Client: How does a binder grip a surface where acidic side chains crowd around exposed methionines and leucines? My target is an acyl carrier protein from Pseudonocardiaceae, and my binder is a nanobody.

Target: MDTDRIRETIIGFLRQVDGVPEHPSTEATFDELGVDSMSTMDLLLLVEKEFGIEIPDDRLPTITTVDRMVDFVASADQEARK

Starting nanobody: EVQLQASGGGLVQAGGSLRLSCAASGSDFGIVSMAWYRQSPGKERELVAKSRLGRITYADSVKGRFTISNDAAKNTVDLQMNSLKPEDTAVYYCNAVALFIPSGLIDLENVWGQGTQVTVSS

Here is the predicted structure of the unmutated complex.
Amino acid sequence: MDTDRIRETIIGFLRQVDGVPEHPSTEATFDELGVDSMSTMDLLLLVEKEFGIEIPDDRLPTITTVDRMVDFVASADQEARK
Amino acid sequence: EVQLQASGGGLVQAGGSLRLSCAASGSDFGIVSMAWYRQSPGKERELVAKSRLGRITYADSVKGRFTISNDAAKNTVDLQMNSLKPEDTAVYYCNAVALFIPSGLIDLENVWGQGTQVTVSS
């Protein structure tokens, strides 16, 4: 799956969160977008299910923006194809 | 900061049942996982059951007898223990990994509850 499709999918999940704009900045942190801790957990669940991945707990602190989440998902998909 | 409160231990005859409950409390947190561990004298602490983002894992020794379940509205995880055996005798510990979103960071806290004794007599 290419990076643009991954990004659009994740943005689609974010739009389900109250207060998140239609076109959220992909460089803003989830906190800056108004996503609280519980909504962040919902987002992680949706991402893990949609892309068939498990994000290691020690990597969660680094996945603070849409851009970083896209990078992680794209990297995980690429490793699975090797 | 998250705190865990565990309850439900006690003494039961072999073949009996017990239900353990663990409640998480705090402000502005999410739960990545909740789990039950146990420790018998002279042995290392072992995983009994874990729920992580909807994925459930059981130790082989308890499959079919124990059921982990969670109630998101109450931030609780329960362990229903059926068909108890003397070898299930242990101190049971609730564990959680909590997530916090402070000022543009994602922070994780690994939290343990106080142990609760389960004793299964023959």
């Amino acid at each position: 799956m290419d990076t643009d499709r991954i990004r659009e999918t994740i943005i689609g999940f974010l739009r389900q969160v109250d207060g998140v704009p239609e076109h959220p900045s992909t460089e803003a942190t989830f906190d800056e977008l108004g996503v609280d801790s519980m909504s962040t957990m919902d987002l992680l669940l949706l991402v893990e299910k949609e892309f068939g991945i498990e994000i290691p707990d020690d990597r969660l602190p680094t996945i603070t923006t849409v851009d970083r989440m896209v990078d992680f998902v794209a990297s995980a998909d690429q490793e699975a194809r090797k | 900061e998250v705190q865990l409160q565990a309850s439900g231990g006690g003494l039961v005859q072999a073949g009996g049942s017990l239900r353990l409950s663990c409640a998480a409390s705090g402000s502005d947190f999410g739960i990545v996982s909740m789990a039950w561990y146990r420790q018998s004298p002279g042995k290392e602490r072992e995983l009994v059951a874990k729920s992580r983002l909807g994925r459930i894992t059981y130790a082989d020794s308890v499959k079919g007898r124990f059921t982990i379940s969670n109630d998101a509205a109450k931030n609780t995880v329960d362990l229903q223990m059926n068909s108890l055996k003397p070898e299930d005798t242990a101190v049971y510990y609730c564990n959680a990994v909590a997530l916090f979103i402070p000022s543009g960071l994602i922070d994780l806290e690994n939290v343990w509850g106080q142990g609760t004794q389960v004793t299964v007599s023959s």

Consultant: It has to cover the greasy patches without stranding nearby charges away from water. Every structure and outcome here is computed, and none is measured. Numbering runs sequentially along each chain, not by an antibody scheme, and each variant is built on and compared with the working design, the best so far.

Client: In the binder's CDR3, I101 packs against target D31, S37 and T40, while L105 grazes target T64. Predicted gain, loss or no change from I101→V + L105→G?

Consultant: A large predicted gain, making this the working design. V101 keeps those contacts and a backbone hydrogen bond to S37, and adds target F30. G105 lightly touches D31 and T64, while binder I106 leaves target L60. Less bulk may let the loop settle better, but neither substitution can take sole credit.

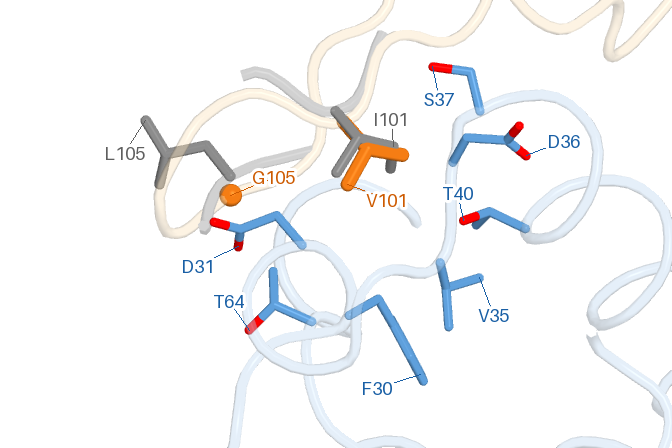
I101→V + L105→G near target F30, D31, S37, T40 and T64, with old side chains gray, new ones orange and target residues blue. The close-ups each come from a single predicted structure, whose polar contacts are dashed; the text goes by what most predictions agree on, which may be fewer bonds.

Client: Binder R52, in CDR2, forms salt bridges with target E48 and D57 and a hydrogen bond to the I55 backbone. Binder V97, in CDR3, brushes D57. Is R52→H + V97→R an expected upgrade or downgrade?

Consultant: A large downgrade in the prediction. H52 hydrogen-bonds and packs with D57, and R97 forms a salt bridge to it, but the links to E48 and I55 disappear. Histidine is shorter and mostly uncharged, so the pair probably cannot replace R52's reach.

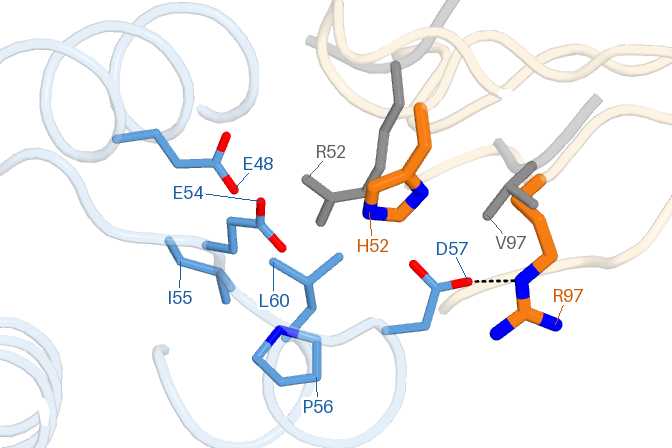
R52→H + V97→R beside target E48, E54, I55 and D57.

Client: In CDR1, binder I31 skims target M41 and binder V32 rests on target L60. Does I31→L + V32→T lose predicted affinity?

Consultant: No, predicted affinity is preserved, and the working design stands. L31 still skims M41, and T32 only grazes M41, D57 and L60. These similarly sized replacements seem tolerated at the edge of the interface.

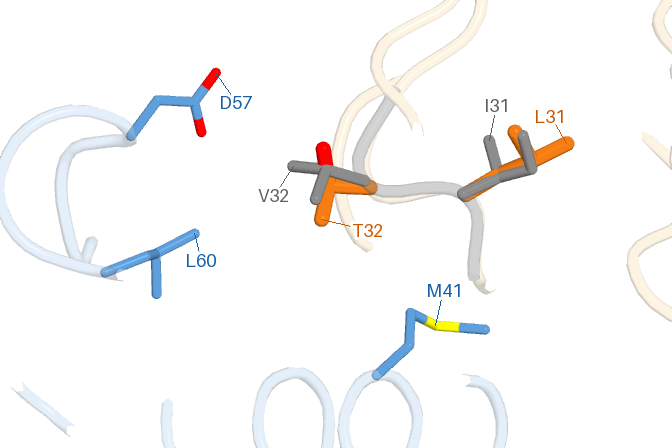
I31→L + V32→T with target M41, D57 and L60.

Client: Binder D28, in CDR1, has a backbone hydrogen bond to target S37, and G105 lies lightly against target D31 and T64. Tell me whether D28→T + G105→Y affects modelled binding.

Consultant: It seems to: modelled binding weakens sharply. No reliable placement of the binder emerges, so there are no contacts to interpret. Tyrosine might crowd the loop, but either substitution could be responsible.

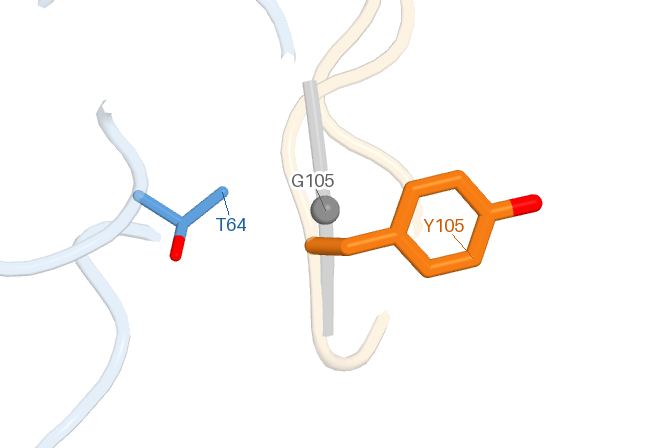
The G105→Y substitution beside target T64.

Client: Binder G30, in CDR1, hardly meets target S37 and M38. Following G30→A, how does the binder compare with the working design?

Consultant: It is predicted to bind better and becomes the working design. A30 packs against target S37, M38 and M41. The added methyl group probably fills a small gap by the methionines, and may steady the loop too.

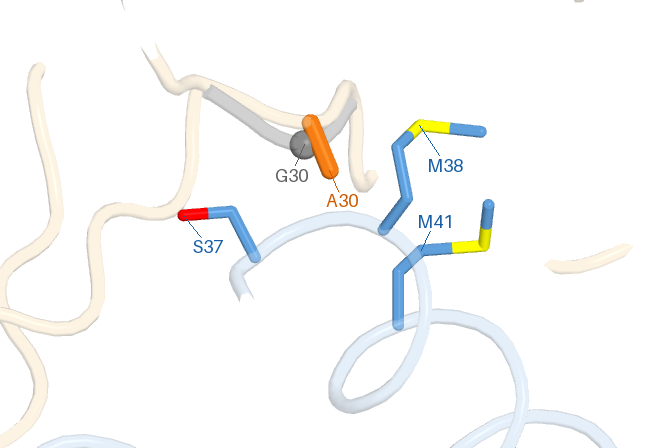
G30→A with target S37, M38 and M41.

Client: Back to binder D28 and its backbone bond to target S37. Can D28→G be regarded as beneficial?

Consultant: No, it is predicted to be inconsequential, so D28 stays. G28 keeps the bond, which needs no side chain, although binder L108 slips off target P61. The carboxylate appears dispensable.

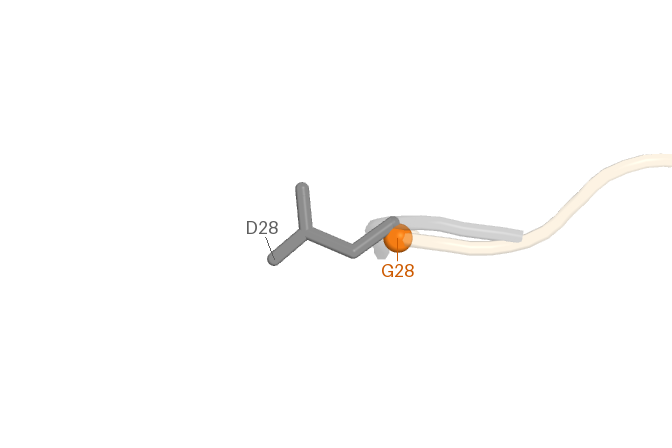
D28→G, with no target residue near enough to be drawn.

Client: Binder L108, in CDR3, lies against target D57, L60 and P61. Gain, loss or no change from L108→I?

Consultant: No predicted change, and it is not adopted. I108 packs only on L60, while binder V97 settles against D57 and binder R52 against target E54. Those contacts may offset what is lost.

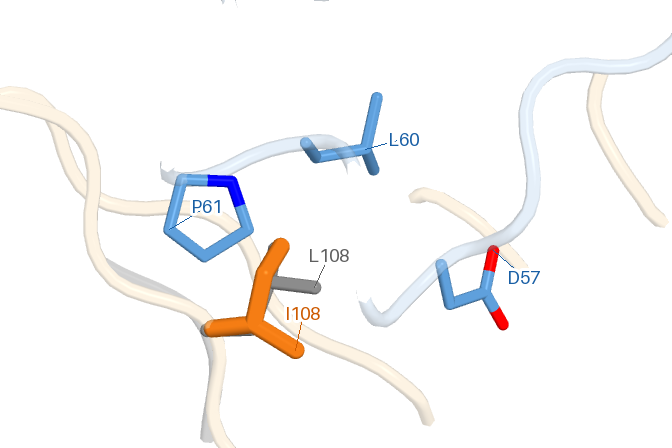
L108→I beside target D57, L60 and P61.

Client: Starting again from binder D28 bonded to target S37, and L108 on target D57, L60 and P61, is D28→G + L108→V an upgrade or a downgrade?

Consultant: Neither; the prediction is a sideways move, and the working design holds. G28 keeps the backbone bond, V108 covers L60 and P61, and binder V97 picks up D57. Binder R52 trades a salt bridge with target E54 for packing. A smaller aliphatic side chain apparently suffices at 108.

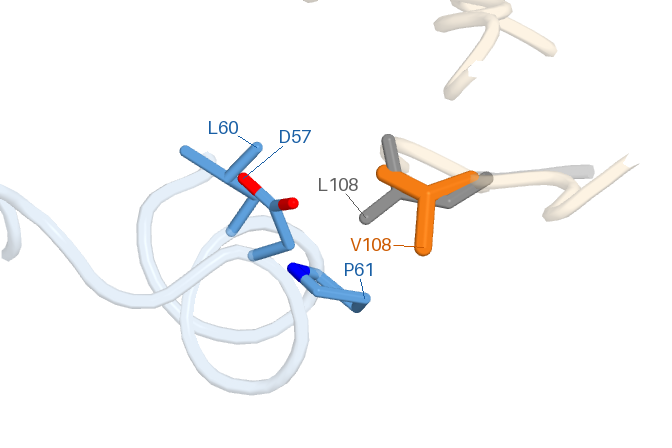
The L108→V substitution with target D57, L60 and P61.

Client: Binder D28 bonds to target S37, and binder A30 nestles against S37, M38 and M41. Does D28→F + A30→G lose affinity?

Consultant: Yes, much of the predicted affinity is lost. Neither new residue holds a consistent contact, and the binder shifts. Its F29 moves onto target S37 and T40, while its R52 and R55 lose salt bridges to target E54. Removing the helpful methyl probably contributes, and the bulky ring may as well.

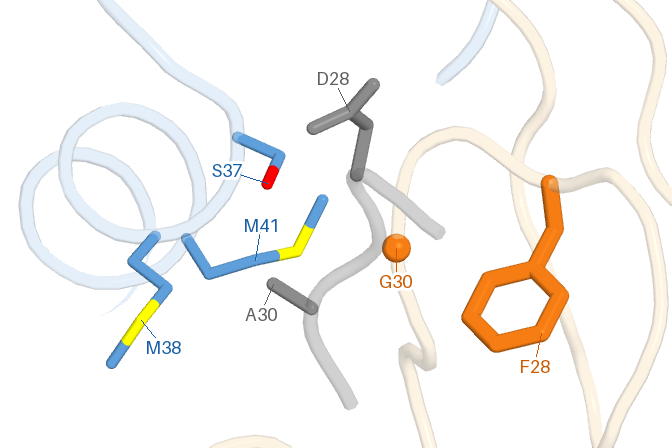
D28→F + A30→G near target S37, M38 and M41.

Client: With binder A30 still on target S37, M38 and M41, tell me whether A30→P affects binding.

Consultant: It seems to: predicted binding weakens greatly. P30 touches the same residues, but binder D28 loses its bond to S37, and binder I106 and L108 leave target P61. Proline restricts the backbone and lacks an amide hydrogen, so it may distort CDR1 and unsettle the wider fit.

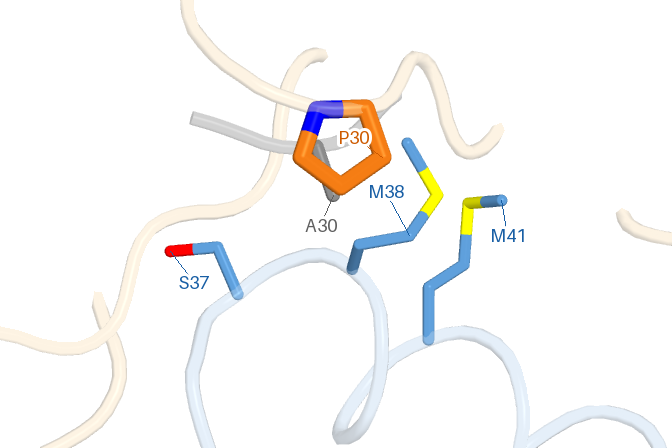
A30→P against target S37, M38 and M41.

Client: Binder L53, in CDR2, leans on target M41. Following L53→E, how does the binder compare with the working design?

Consultant: It is expected to bind worse. E53 packs on target L45 instead, and binder R52 loses its salt bridge to target E54. A carboxylate likely suits this greasy patch poorly, especially with the target's acidic E48 nearby.

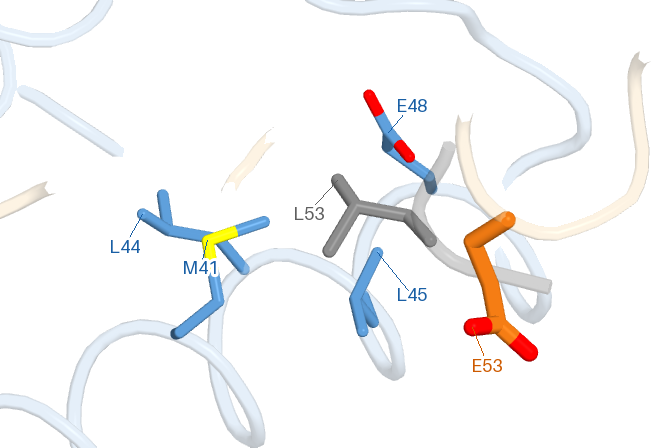
L53→E among target M41, L44, L45 and E48.

Client: Binder S103, in CDR3, just reaches target D31. Can S103→R be regarded as beneficial?

Consultant: No, it is inconsequential in the prediction and is not kept. R103 only brushes D31 and forms no salt bridge. It may remain largely in water, where an opposite charge nearby offers little.

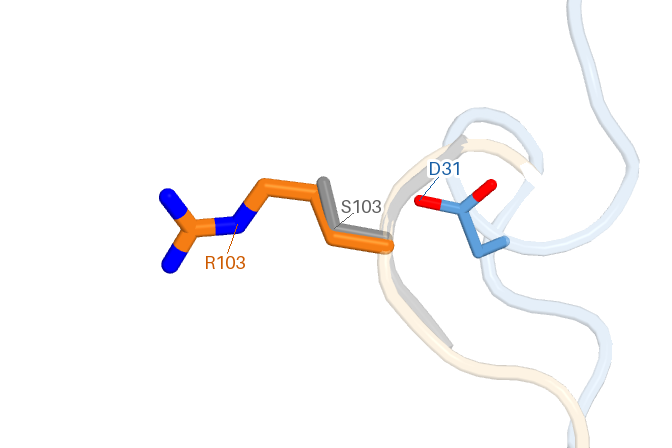
S103→R beside target D31.

Client: Binder F29, in CDR1, grazes target S37 and M38, while binder L99, in CDR3, presses on S37 and T40. Gain, loss or no change from F29→L + L99→Y?

Consultant: A large predicted loss, with no trustworthy arrangement of the complex. Tyrosine may be too big against that helix, or F29 may support CDR1's shape. This pair cannot separate those explanations.

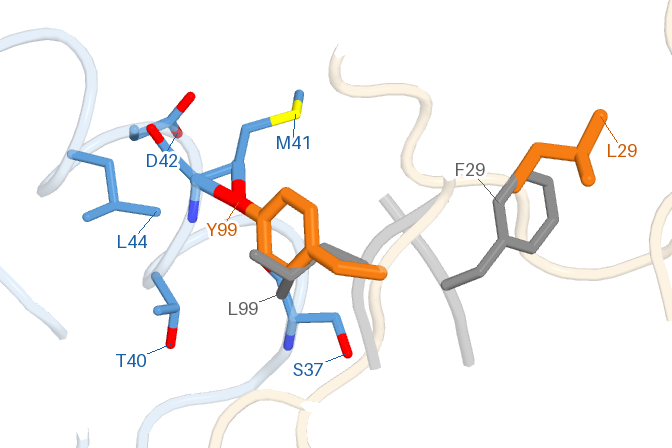
F29→L + L99→Y near target S37, T40, M41 and L44.

Client: Binder L53 packs on target M41, and binder G104, in CDR3, has a backbone hydrogen bond to target D31. Is L53→G + G104→P an upgrade or a downgrade?

Consultant: A predicted downgrade. G53 scarcely reaches target L45, and P104 stays near D31 without the bond. Glycine gives up nonpolar surface and proline cannot donate a backbone hydrogen bond, so either could be costly.

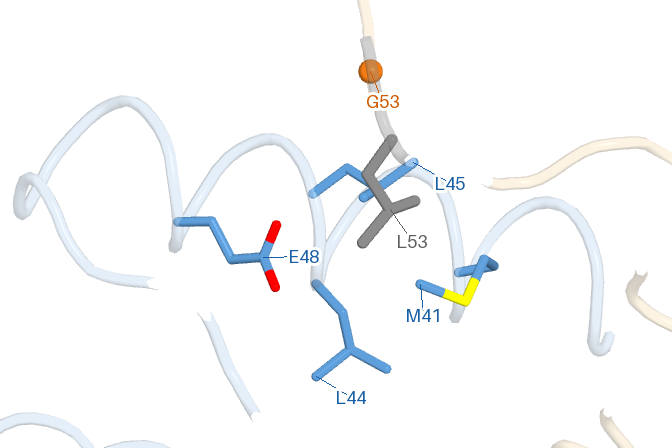
The L53→G substitution with target M41, L44, L45 and E48.

Client: Binder I31 skims target M41, and binder L108 sits on target D57, L60 and P61. Does I31→A + L108→V lose affinity?

Consultant: No, it gains predicted affinity and becomes the working design. A31 still skims M41, and V108 holds L60 and P61. Binder L53 gains packing on target L44 and L45, and binder V97 on D57. Trimming may allow a closer seat. L108→V made no difference alongside D28→G, which hints at a role for A31, but I31→A is untested alone.

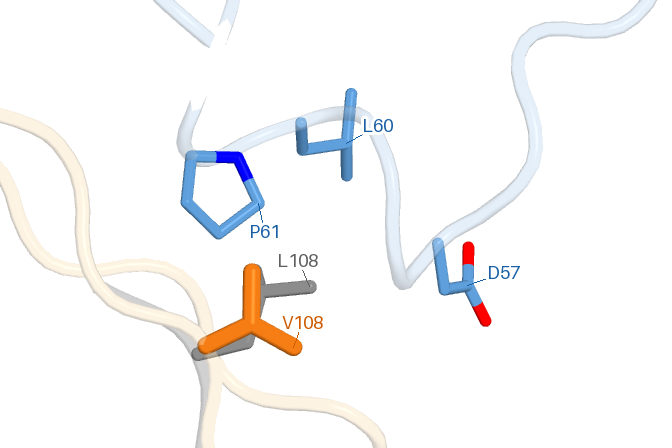
The L108→V substitution against target D57, L60 and P61.

Client: Binder A30 packs on target S37, M38 and M41, and G105 brushes target D31 and T64. Tell me whether A30→G + G105→D affects binding.

Consultant: It seems to: computed binding weakens substantially. G30 only grazes S37 and M41, D105 grazes T64, and binder V101 loses target F30. The missing methyl probably matters, and a new negative charge near target D31 could add to the cost.

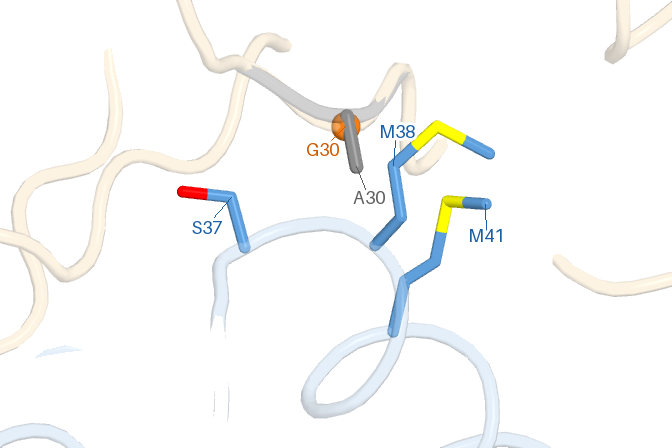
The A30→G substitution near target S37, M38 and M41.

Client: Which design comes out best overall?

Consultant: The one carrying G30→A + I31→A + I101→V + L105→G + L108→V. It is predicted to bind far better than the starting nanobody, with a confidently modelled interface.

Final nanobody: EVQLQASGGGLVQAGGSLRLSCAASGSDFAAVSMAWYRQSPGKERELVAKSRLGRITYADSVKGRFTISNDAAKNTVDLQMNSLKPEDTAVYYCNAVALFVPSGGIDVENVWGQGTQVTVSS

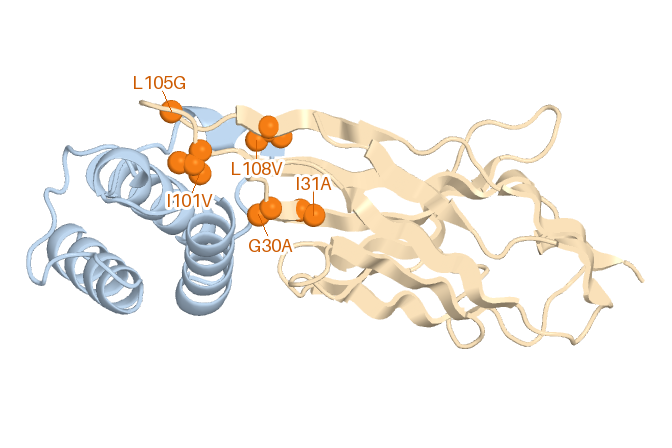
The whole final complex, with the target pale blue, the binder pale orange and side chains that differ from the start as orange spheres.

Client: So what does this target want from a binder?

Consultant: The predictions favor compact nonpolar side chains around target S37: binder A30 against M38 and M41, L99 against T40, and V101 reaching target F30. Binder positions 28, 99 and 101 hold S37 through backbone hydrogen bonds, and G104 holds target D31 the same way. Binder L53 supplies a hydrophobic side chain for target L44 and L45, while aliphatic residues at 106 and 108 cover L60, P61 and T64. Small residues at binder 31 and 105 accompany predicted gains, though only in pairs.

Positive charge is favored where it forms salt bridges, with binder R52 reaching target E48 and D57, and binder R55 reaching E54. An extra arginine at 103 adds nothing evident.

The predictions argue against proline or glycine at binder 30 and glutamate at 53. With less certainty, because these come in pairs, they also discourage histidine at 52, arginine at 97, glycine at 53, proline at 104, aspartate at 105, loss of the ring at 29, and aromatic bulk at 28, 99 or 105.